Interviewer: Two sequences frame this discussion. The first is the target, the N-terminal domain of a magnesium transporter, MgtE, from Clostridium thermarum: MENIEVFTDILLSNDKNSLMEFLNSYHPIDVAIILEELEDEQLLMFYELINIEQMAEILEQSNEDFQIRILKLLKYESIIKLFSFMSTDDIADILGNLPFRMRKDLLKMMKSD
The second is the starting minibinder, a small helical protein: MSEEVFFNLLIDVFRVELRRVLEIAEESDDEERNRKARRLLKKFEKAIDSSDGDPDELLDFFDDNFDDEFFRYVEE

Predicted complex (target, then binder):
Amino acid sequence: MENIEVFTDILLSNDKNSLMEFLNSYHPIDVAIILEELEDEQLLMFYELINIEQMAEILEQSNEDFQIRILKLLKYESIIKLFSFMSTDDIADILGNLPFRMRKDLLKMMKSD
Amino acid sequence: MSEEVFFNLLIDVFRVELRRVLEIAEESDDEERNRKARRLLKKFEKAIDSSDGDPDELLDFFDDNFDDEFFRYVEE
């Protein structure tokens, strides 16, 4: 797909400005479709390039399957940082969808922070 | 996150999980798991009151009453 090719080129070039322009130029539904089709490595490249506050917004608006998929790729410390930009209602919903062991470990780490 | 906010977050997370356990038990017609889930819900509500806002008490309740085998069933 032409949009996914443009998006992956932006990730490979490590060009944050082009990424921001792309995200502002496309409807969220088109962006969500692209993100769902990325390989895990490309999704991590996206995560490393995007602003963490904007990533939190995308995560809040994403479906449950995508939320689980990307959170499983991230370090727990990164997940907790993302949560710091989210409402407690959204955090609870996301945690409730995670595997039991992952949810339990994250909650214990959040207490310590 | 304040301790009070975190305590309320724990309540919300555990309630979501317990509702899912009850739904799955009812759909499968597994009366044993249904009764276990309902007893656990009652214990949880009492644990909320007895914990007096201490998140460690709720986390301990979770460790003591929610074992991996029980939740593995829910995650299918």
């Amino acid at each position: 797909m032409e949009n996914i090719e443009v998006f992956t080129d932006i990730l490979l070039s490590n060009d944050k400005n082009s990424l921001m322009e792309f995200l502002n130029s496309y409807h969220p539904i088109d962006v969500a479709i692209i993100l769902e089709e990325l390989e895990d490595e490309q999704l991590l490249m996206f995560y490393e390039l995007i602003n963490i506050e904007q990533m939190a917004e995308i995560l809040e608006q994403s479906n449950e399957d995508f939320q689980i998929r990307i959170l499983k790729l991230l370090k727990y410390e990164s997940i907790i940082k993302l949560f710091s930009f989210m409402s407690t209602d959204d955090i609870a919903d996301i945690l409730g969808n995670l595997p039991f062991r992952m949810r339990k470990d994250l909650l214990k780490m959040m207490k310590s922070d | 996150m304040s301790e009070e906010v975190f305590f309320n977050l724990l309540i919300d997370v555990f309630r979501v999980e317990l509702r899912r356990v009850l739904e799955i038990a009812e759909e499968s017609d597994d009366e044993e798991r249904n009764r276990k889930a309902r007893r656990l819900l009652k214990k949880f509500e009492k644990a909320i009151d007895s914990s007096d806002g201490d998140p460690d008490e709720l986390l301990d309740f979770f460790d003591d009453n929610f074992d991996d085998e029980f939740f593995r069933y829910v995650e299918e």
Where do they meet?

Designer: Mostly on target helices, from T88 to N97 and from F100 to K111, with L98 in the loop between. The site mixes greasy residues (I91, A92, L95, F100, L107) with bases (R103, K104, K108, K111) and two acids, D89 and D93. Binder helix 1 lays F6, L9, L10 and V13 on the greasy part, while D56 and D63 on helix 3 pair with lysines. All of this is computed: the structures are predicted, and the verdicts on binding come from scoring those predictions, not from measurement.

Interviewer: Take the first variant, F6M/D56N/F66L. What do those residues do in the template?

Designer: On helix 1, F6 packs against the target's L107, M110 and K111. D56, on helix 3, forms a salt bridge with K111, and F66, in the loop after it, rests on F100. The variant is inferior by the score, so the starting design remains the template. Its predicted pose is too uncertain to read new contacts. D56N does remove a charge that faces a lysine, but with three mutations together the cause stays open.

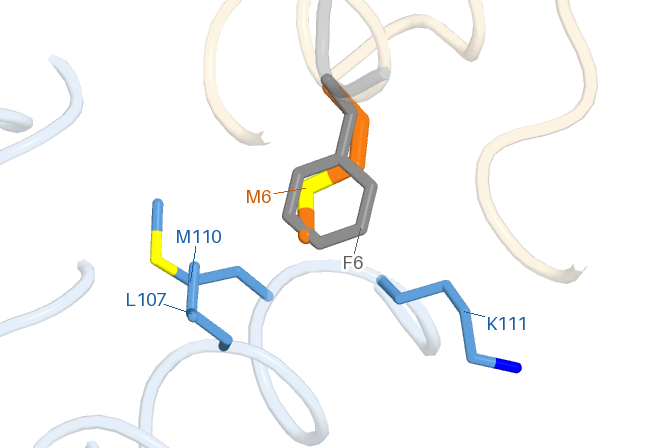
F6M beside the target's L107, M110 and K111, with the old side chain in gray, the new one in orange and the target in blue. Here and below, any dashes link polar atoms that lie close in one sampled model; the text follows the consensus of the predictions, so the two can differ.

Interviewer: Next, F6L/L9W, both on helix 1?

Designer: Yes. F6 sits as before, and L9 packs on the target's I91 and A92. This pair is a predicted loss, and the template stays. The model doesn't place the variant reliably. Tryptophan is much larger than leucine and may be hard to fit beside I91 and A92, though F6L could contribute.

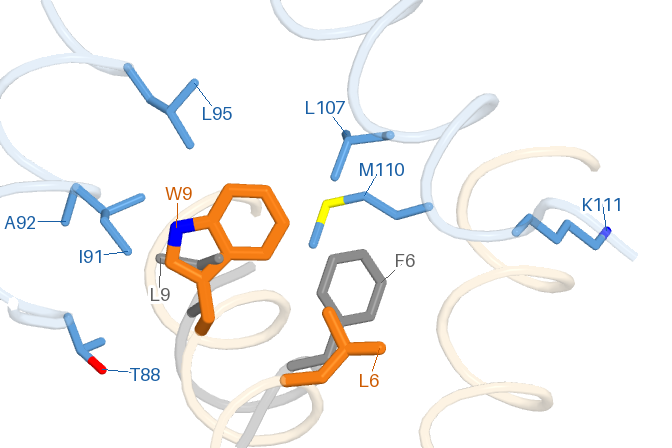
L9W and F6L near the target's I91, A92, L107 and K111.

Interviewer: And L10F/E17Y?

Designer: L10 packs on the target's L107, and E17, farther along helix 1, forms a salt bridge with R103. The variant is predicted to weaken binding, so the template is unchanged. No trustworthy contacts emerge for either new residue. Both mutations add aromatic bulk, which may be awkward here, but the pair can't be separated.

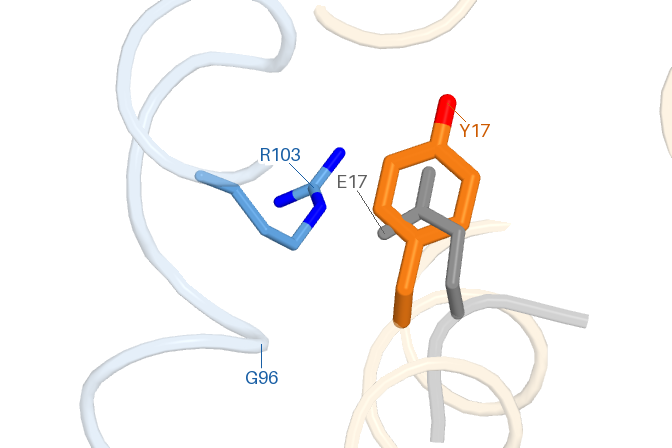
E17Y near the target's G96 and R103.

Interviewer: F6M returns, now as F6M/D63R. What does D63 do?

Designer: It sits on helix 3 and makes salt bridges with the target's K104 and K108, while F6 keeps its place by L107, M110 and K111. By the score this variant is inferior, and the template holds. The pose is unclear, but an arginine facing two lysines should meet repulsion, a likely contributor.

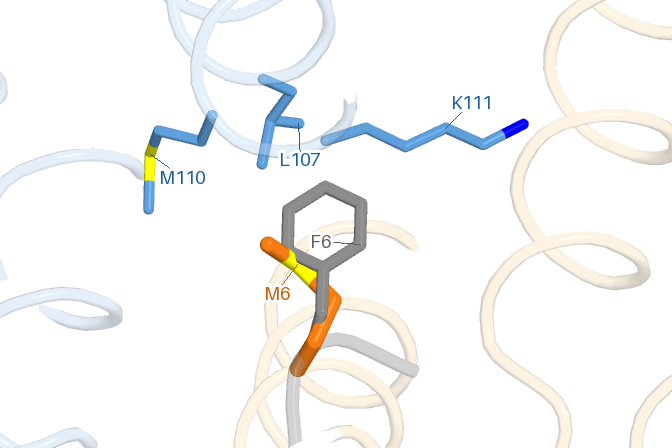
F6M beside the target's L107, M110 and K111.

Interviewer: Suppose position 63 takes an aromatic instead, in L10A/D63W?

Designer: L10 packs on L107, and D63 still bridges K104 and K108. Again there's a predicted loss, and the template stays. The new contacts can't be read with confidence. L10A trims a greasy side chain that faces a greasy residue, which may cost something; the share due to D63W is unknown.

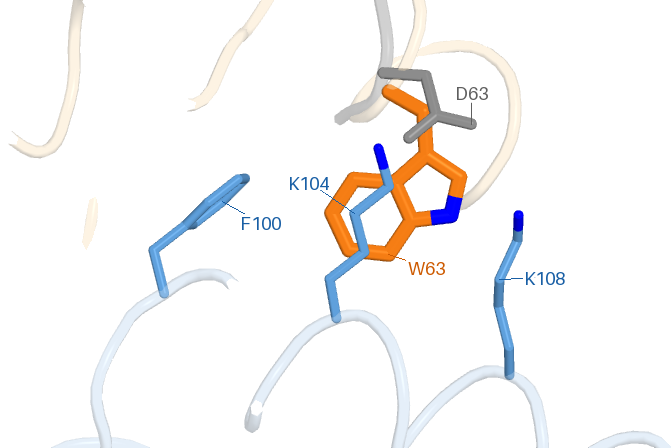
D63W near the target's F100, K104 and K108.

Interviewer: Now V16R/F70R. Do these residues touch the target?

Designer: Hardly. V16, on helix 1, only grazes G96, and F70, in the C-terminal loop, has no lasting contact. This variant is superior by the score and becomes the template. R16 now forms a salt bridge with the target's D93 and packs on G96, whereas R70 still makes no steady contact. The opposite charges at R16 and D93 are the likeliest source of the gain, though the mutations were not tested apart.

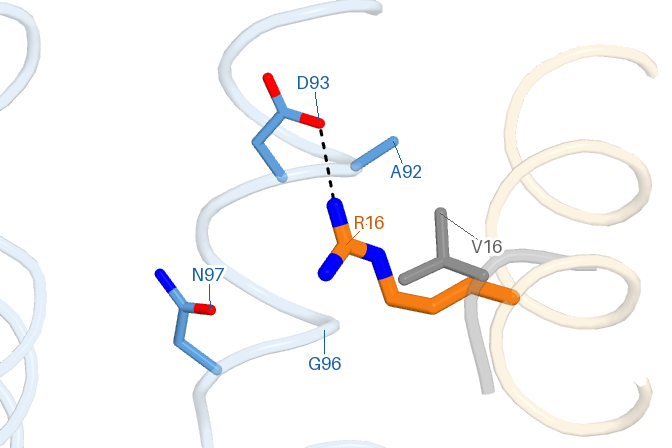
V16R beside the target's A92, D93, G96 and N97.

Interviewer: On that new template, what about E17V/F62L/D68E?

Designer: E17 pairs with R103, F62 on helix 3 packs on F100, and D68 in the loop also packs on F100. The variant is predicted to strengthen binding, so it is carried forward. V17 packs on G96 and R103, while L62 loses its steady contact. E68 keeps F100 and adds a salt bridge with R101, and the binder's unchanged E75 now pairs with R103. These new charge pairs may offset the one lost at position 17, but no single mutation can claim the gain.

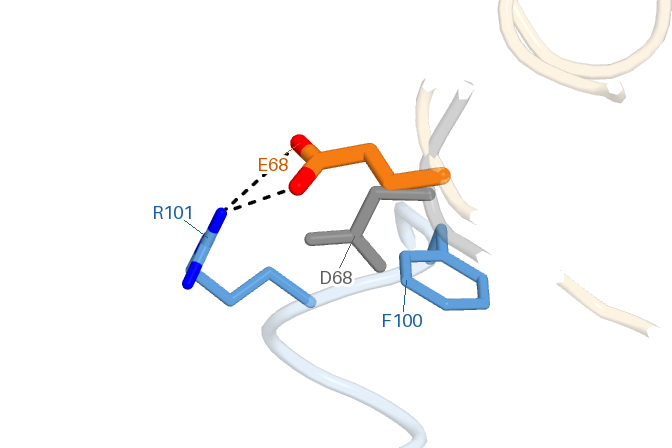
D68E near the target's F100 and R101.

Interviewer: F6L/D67F is next. What does D67 contribute?

Designer: Very little: it brushes F100 from the loop, while F6 packs on L107, M110 and K111. The variant comes out level with the template, which is kept. L6 retains only K111, whereas F67 packs on K104 and K108. Two binder acids, D63 and E68, lose salt bridges with K104 and R101. Gains and losses seem to cancel.

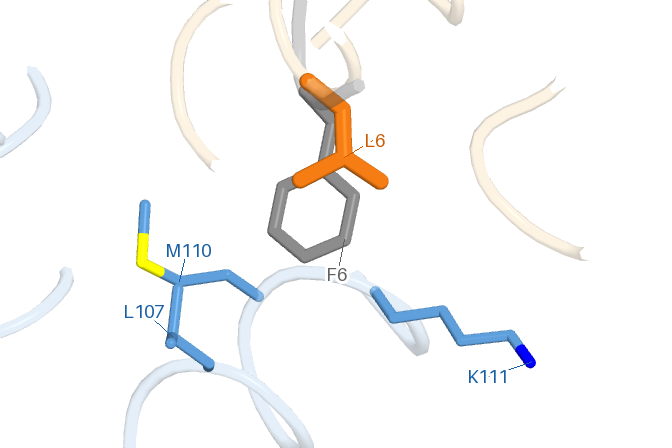
F6L beside the target's L107, M110 and K111.

Interviewer: V13L/L59V swaps one greasy residue for another at two positions. What are they covering?

Designer: V13, on helix 1, packs on the target's A92, L95 and R103; L59, on helix 3, packs on K111. The result is a large predicted loss, and the template stands. With no dependable pose, the contacts don't explain it. Since polarity barely changes, the size or shape of the side chains may matter.

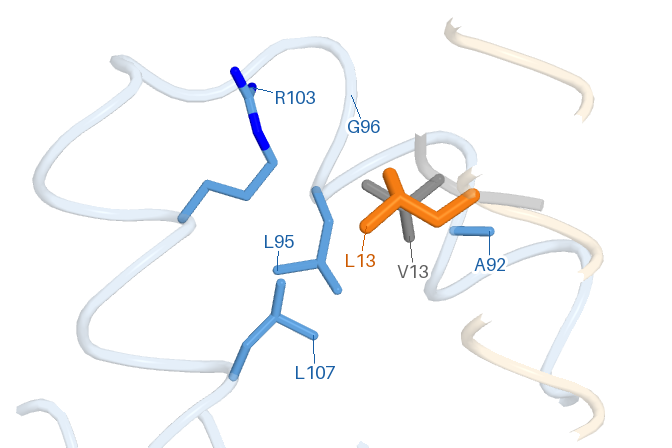
V13L among the target's A92, L95, G96, R103 and L107.

Interviewer: And F6S/L59Y/E68H?

Designer: F6 and L59 both pack on the target, the first on L107, M110 and K111 and the second on K111. E68 packs on F100 and pairs with R101. This variant is far inferior by the score, leaving the template in place. Its pose is unreliable. F6S puts a small polar residue where a large greasy one sat, a plausible part of the damage, alongside two other mutations.

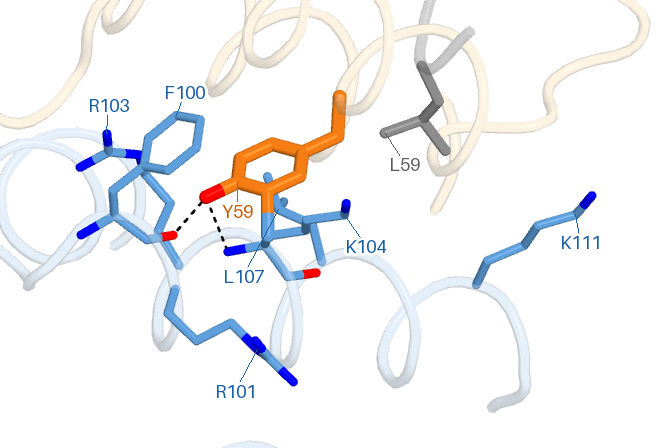
L59Y near the target's F100, K104, L107 and K111.

Interviewer: Let's go back to the helix 3 acids with D56S/D63I.

Designer: In the template, D56 has its salt bridge with K111, and D63 has its pair with K104 and K108. Removing both acids gives a predicted gain, and this variant becomes the template. S56 only just reaches K111, but I63 packs on K104 and K108. L59 now also reaches L107 and K108, and F14 packs on R103. E68 and E75 lose their salt bridges with R101 and R103. Greasy contact, including along the lysines' carbon chains, may outweigh the lost charge pairs.

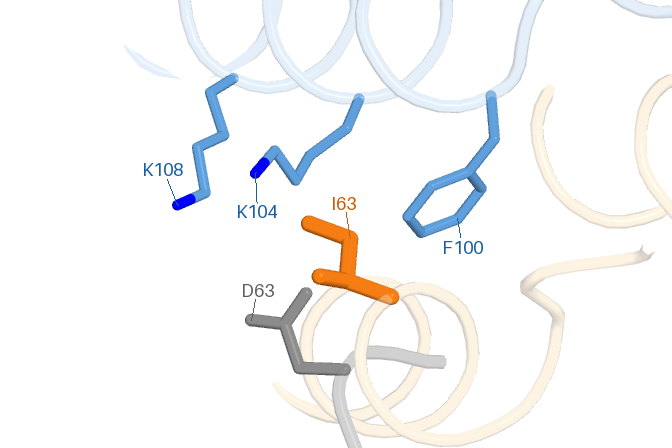
D63I beside the target's F100, K104 and K108.

Interviewer: What about V5R/D12E/F66S on this template?

Designer: V5 and F66 are marginal, the first by T88 and the second by F100 and R103. D12 lies near the target's D89, a like charge. The variant is predicted to weaken binding greatly, so the template remains. The model settles on no clear arrangement, and nothing in the contacts singles out a culprit. D12E at least keeps the like charge facing D89.

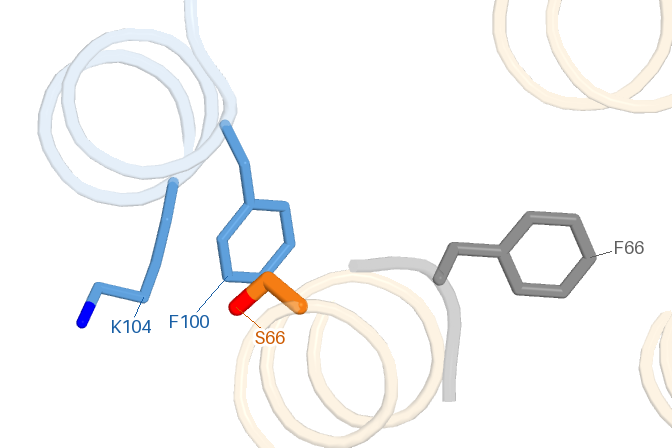
F66S near the target's F100 and K104, with the variant laid onto the earlier design's pose.

Interviewer: L59A/D60S/N65A shortens several side chains. Where do they sit?

Designer: All on helix 3. L59 packs on L107, K108 and K111; D60 skims K111; N65 has no steady contact. It's a large predicted loss, and the template stays. A59 loses its hold on the target, even though S60 gains an H-bond to K111. F14 also loses its packing on R103, and E68 its salt bridge there. Alanine probably offers too little greasy surface at 59, though the other mutations may contribute.

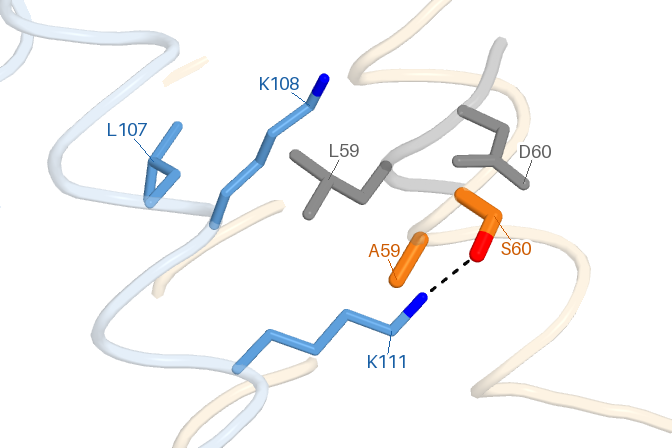
L59A and D60S beside the target's L107, K108 and K111.

Interviewer: V13Y/D60E/E68H?

Designer: V13 packs on A92, L95 and R103, D60 grazes K111, and E68 forms a salt bridge with R103. By the score the variant is far inferior, and the template is retained. No new contact can be trusted. Tyrosine is bulkier and more polar than valine, and E68H gives up an acid beside an arginine; either could hurt.

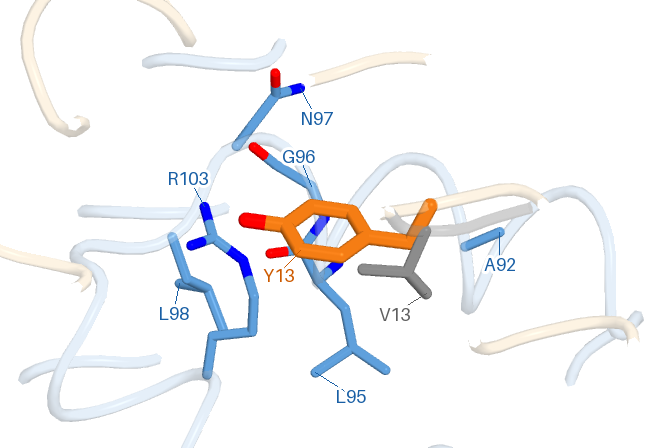
V13Y among the target's A92, L95, G96 and R103, with the variant laid onto the earlier design's pose.

Interviewer: L59A comes back with F66S. What happens?

Designer: L59 starts with L107, K108 and K111, and F66 lies lightly against F100 and R103. The predicted loss is again large, and the template doesn't change. A59 keeps only K111, and F14 drops both R103 and L107. New polar contacts appear: S66 bonds to R103, S56 bonds to K111, and D60 forms a salt bridge with K111. They don't seem to repay the lost greasy packing.

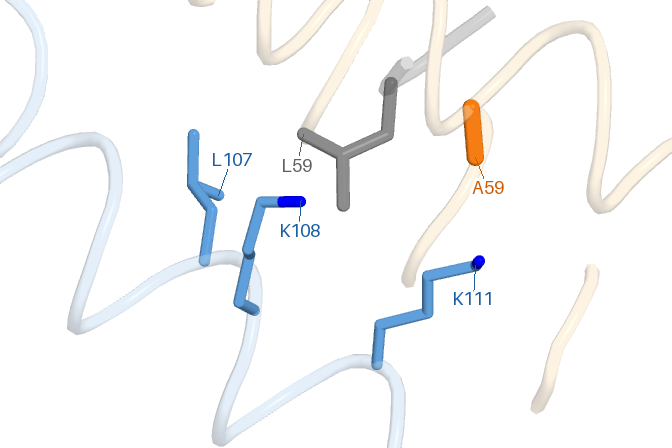
L59A beside the target's L107, K108 and K111.

Interviewer: And N8K/D60S?

Designer: N8, on helix 1, has no steady contact with the target, and D60 only skims K111. Even so, the variant is predicted to weaken binding severely, and the template holds. The pose is uncertain. D60S removes an acid near a lysine, but such light contacts don't explain so large a drop.

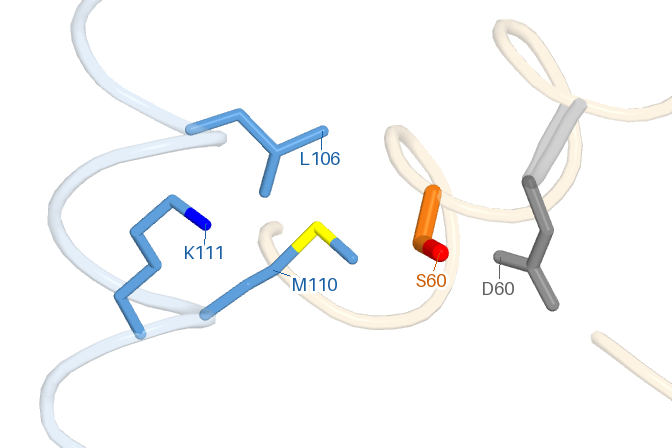
D60S near the target's L106, M110 and K111.

Interviewer: Finally, N8K with F66S?

Designer: N8 again starts without a steady contact, and F66 touches F100 and R103 only lightly. The variant is far inferior by the score, so the template survives. The binder shifts on the target, neither new residue makes a steady contact, F14 loses R103 and L107, and L59 loses K108. Lost greasy packing fits the result, but what causes the shift is unclear.

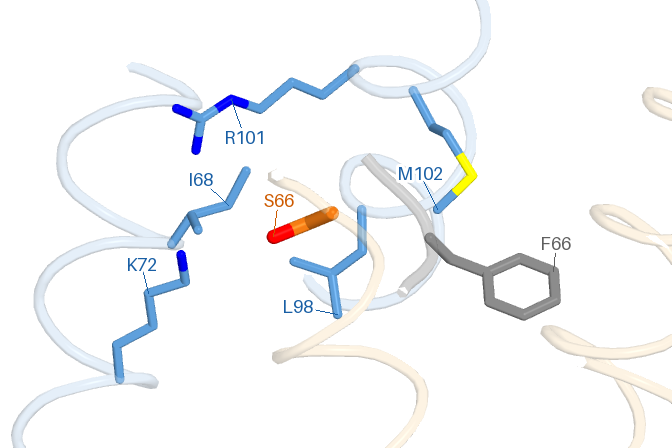
F66S near the target's L98, R101 and M102, with the old binder laid onto the new pose.

Interviewer: Which design finishes on top?

Designer: The D56S/D63I variant, which also carries V16R/F70R and E17V/F62L/D68E. Its predicted gain over the starting design is large, and its modelled interface is confident. Its sequence is: MSEEVFFNLLIDVFRRVLRRVLEIAEESDDEERNRKARRLLKKFEKAIDSSDGDPSELLDFLIDNFDEERFRYVEE

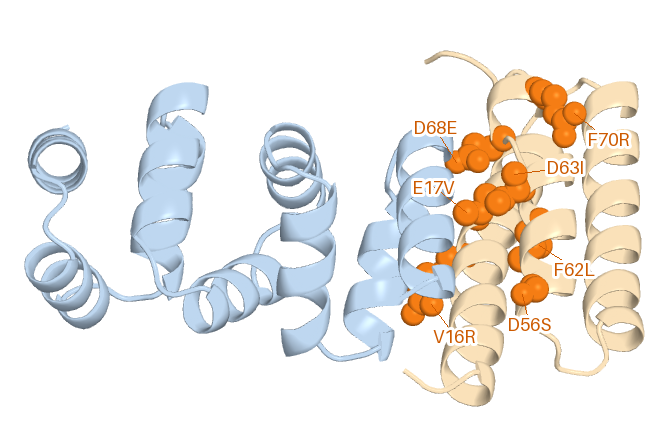
The whole complex, with the target in pale blue, the binder in pale orange and the side chains that differ from the start as orange spheres.

Interviewer: So what does this target want from a binder?

Designer: The predictions favor a greasy face on helix 1: F6, L9, L10, V13 and F14 against I91, A92, L95, L107 and the nearby basic side chains. Both replacements of V13 come with large losses, so valine looks like the safe choice. F6 is less settled, since F6L once breaks even alongside D67F.

Around that face, polar residues have particular places. An arginine at 16 suits D93, and R20 bonds to G96's backbone and to N97. An acid at 68 suits the arginines, and both variants with histidine there fare far worse. At 17, valine appears in a gain and tyrosine in a loss, so the original salt bridge isn't essential.

On helix 3, L59 should stay: valine, tyrosine and alanine all appear in large losses. At 63, isoleucine is favored over the original acid, while arginine and tryptophan appear only in losing variants. I'd also avoid N8K and F66S, which recur in large losses, though the contacts don't say why. Most of these mutations were tested in company, so each lesson is a lead to test singly, not a settled rule.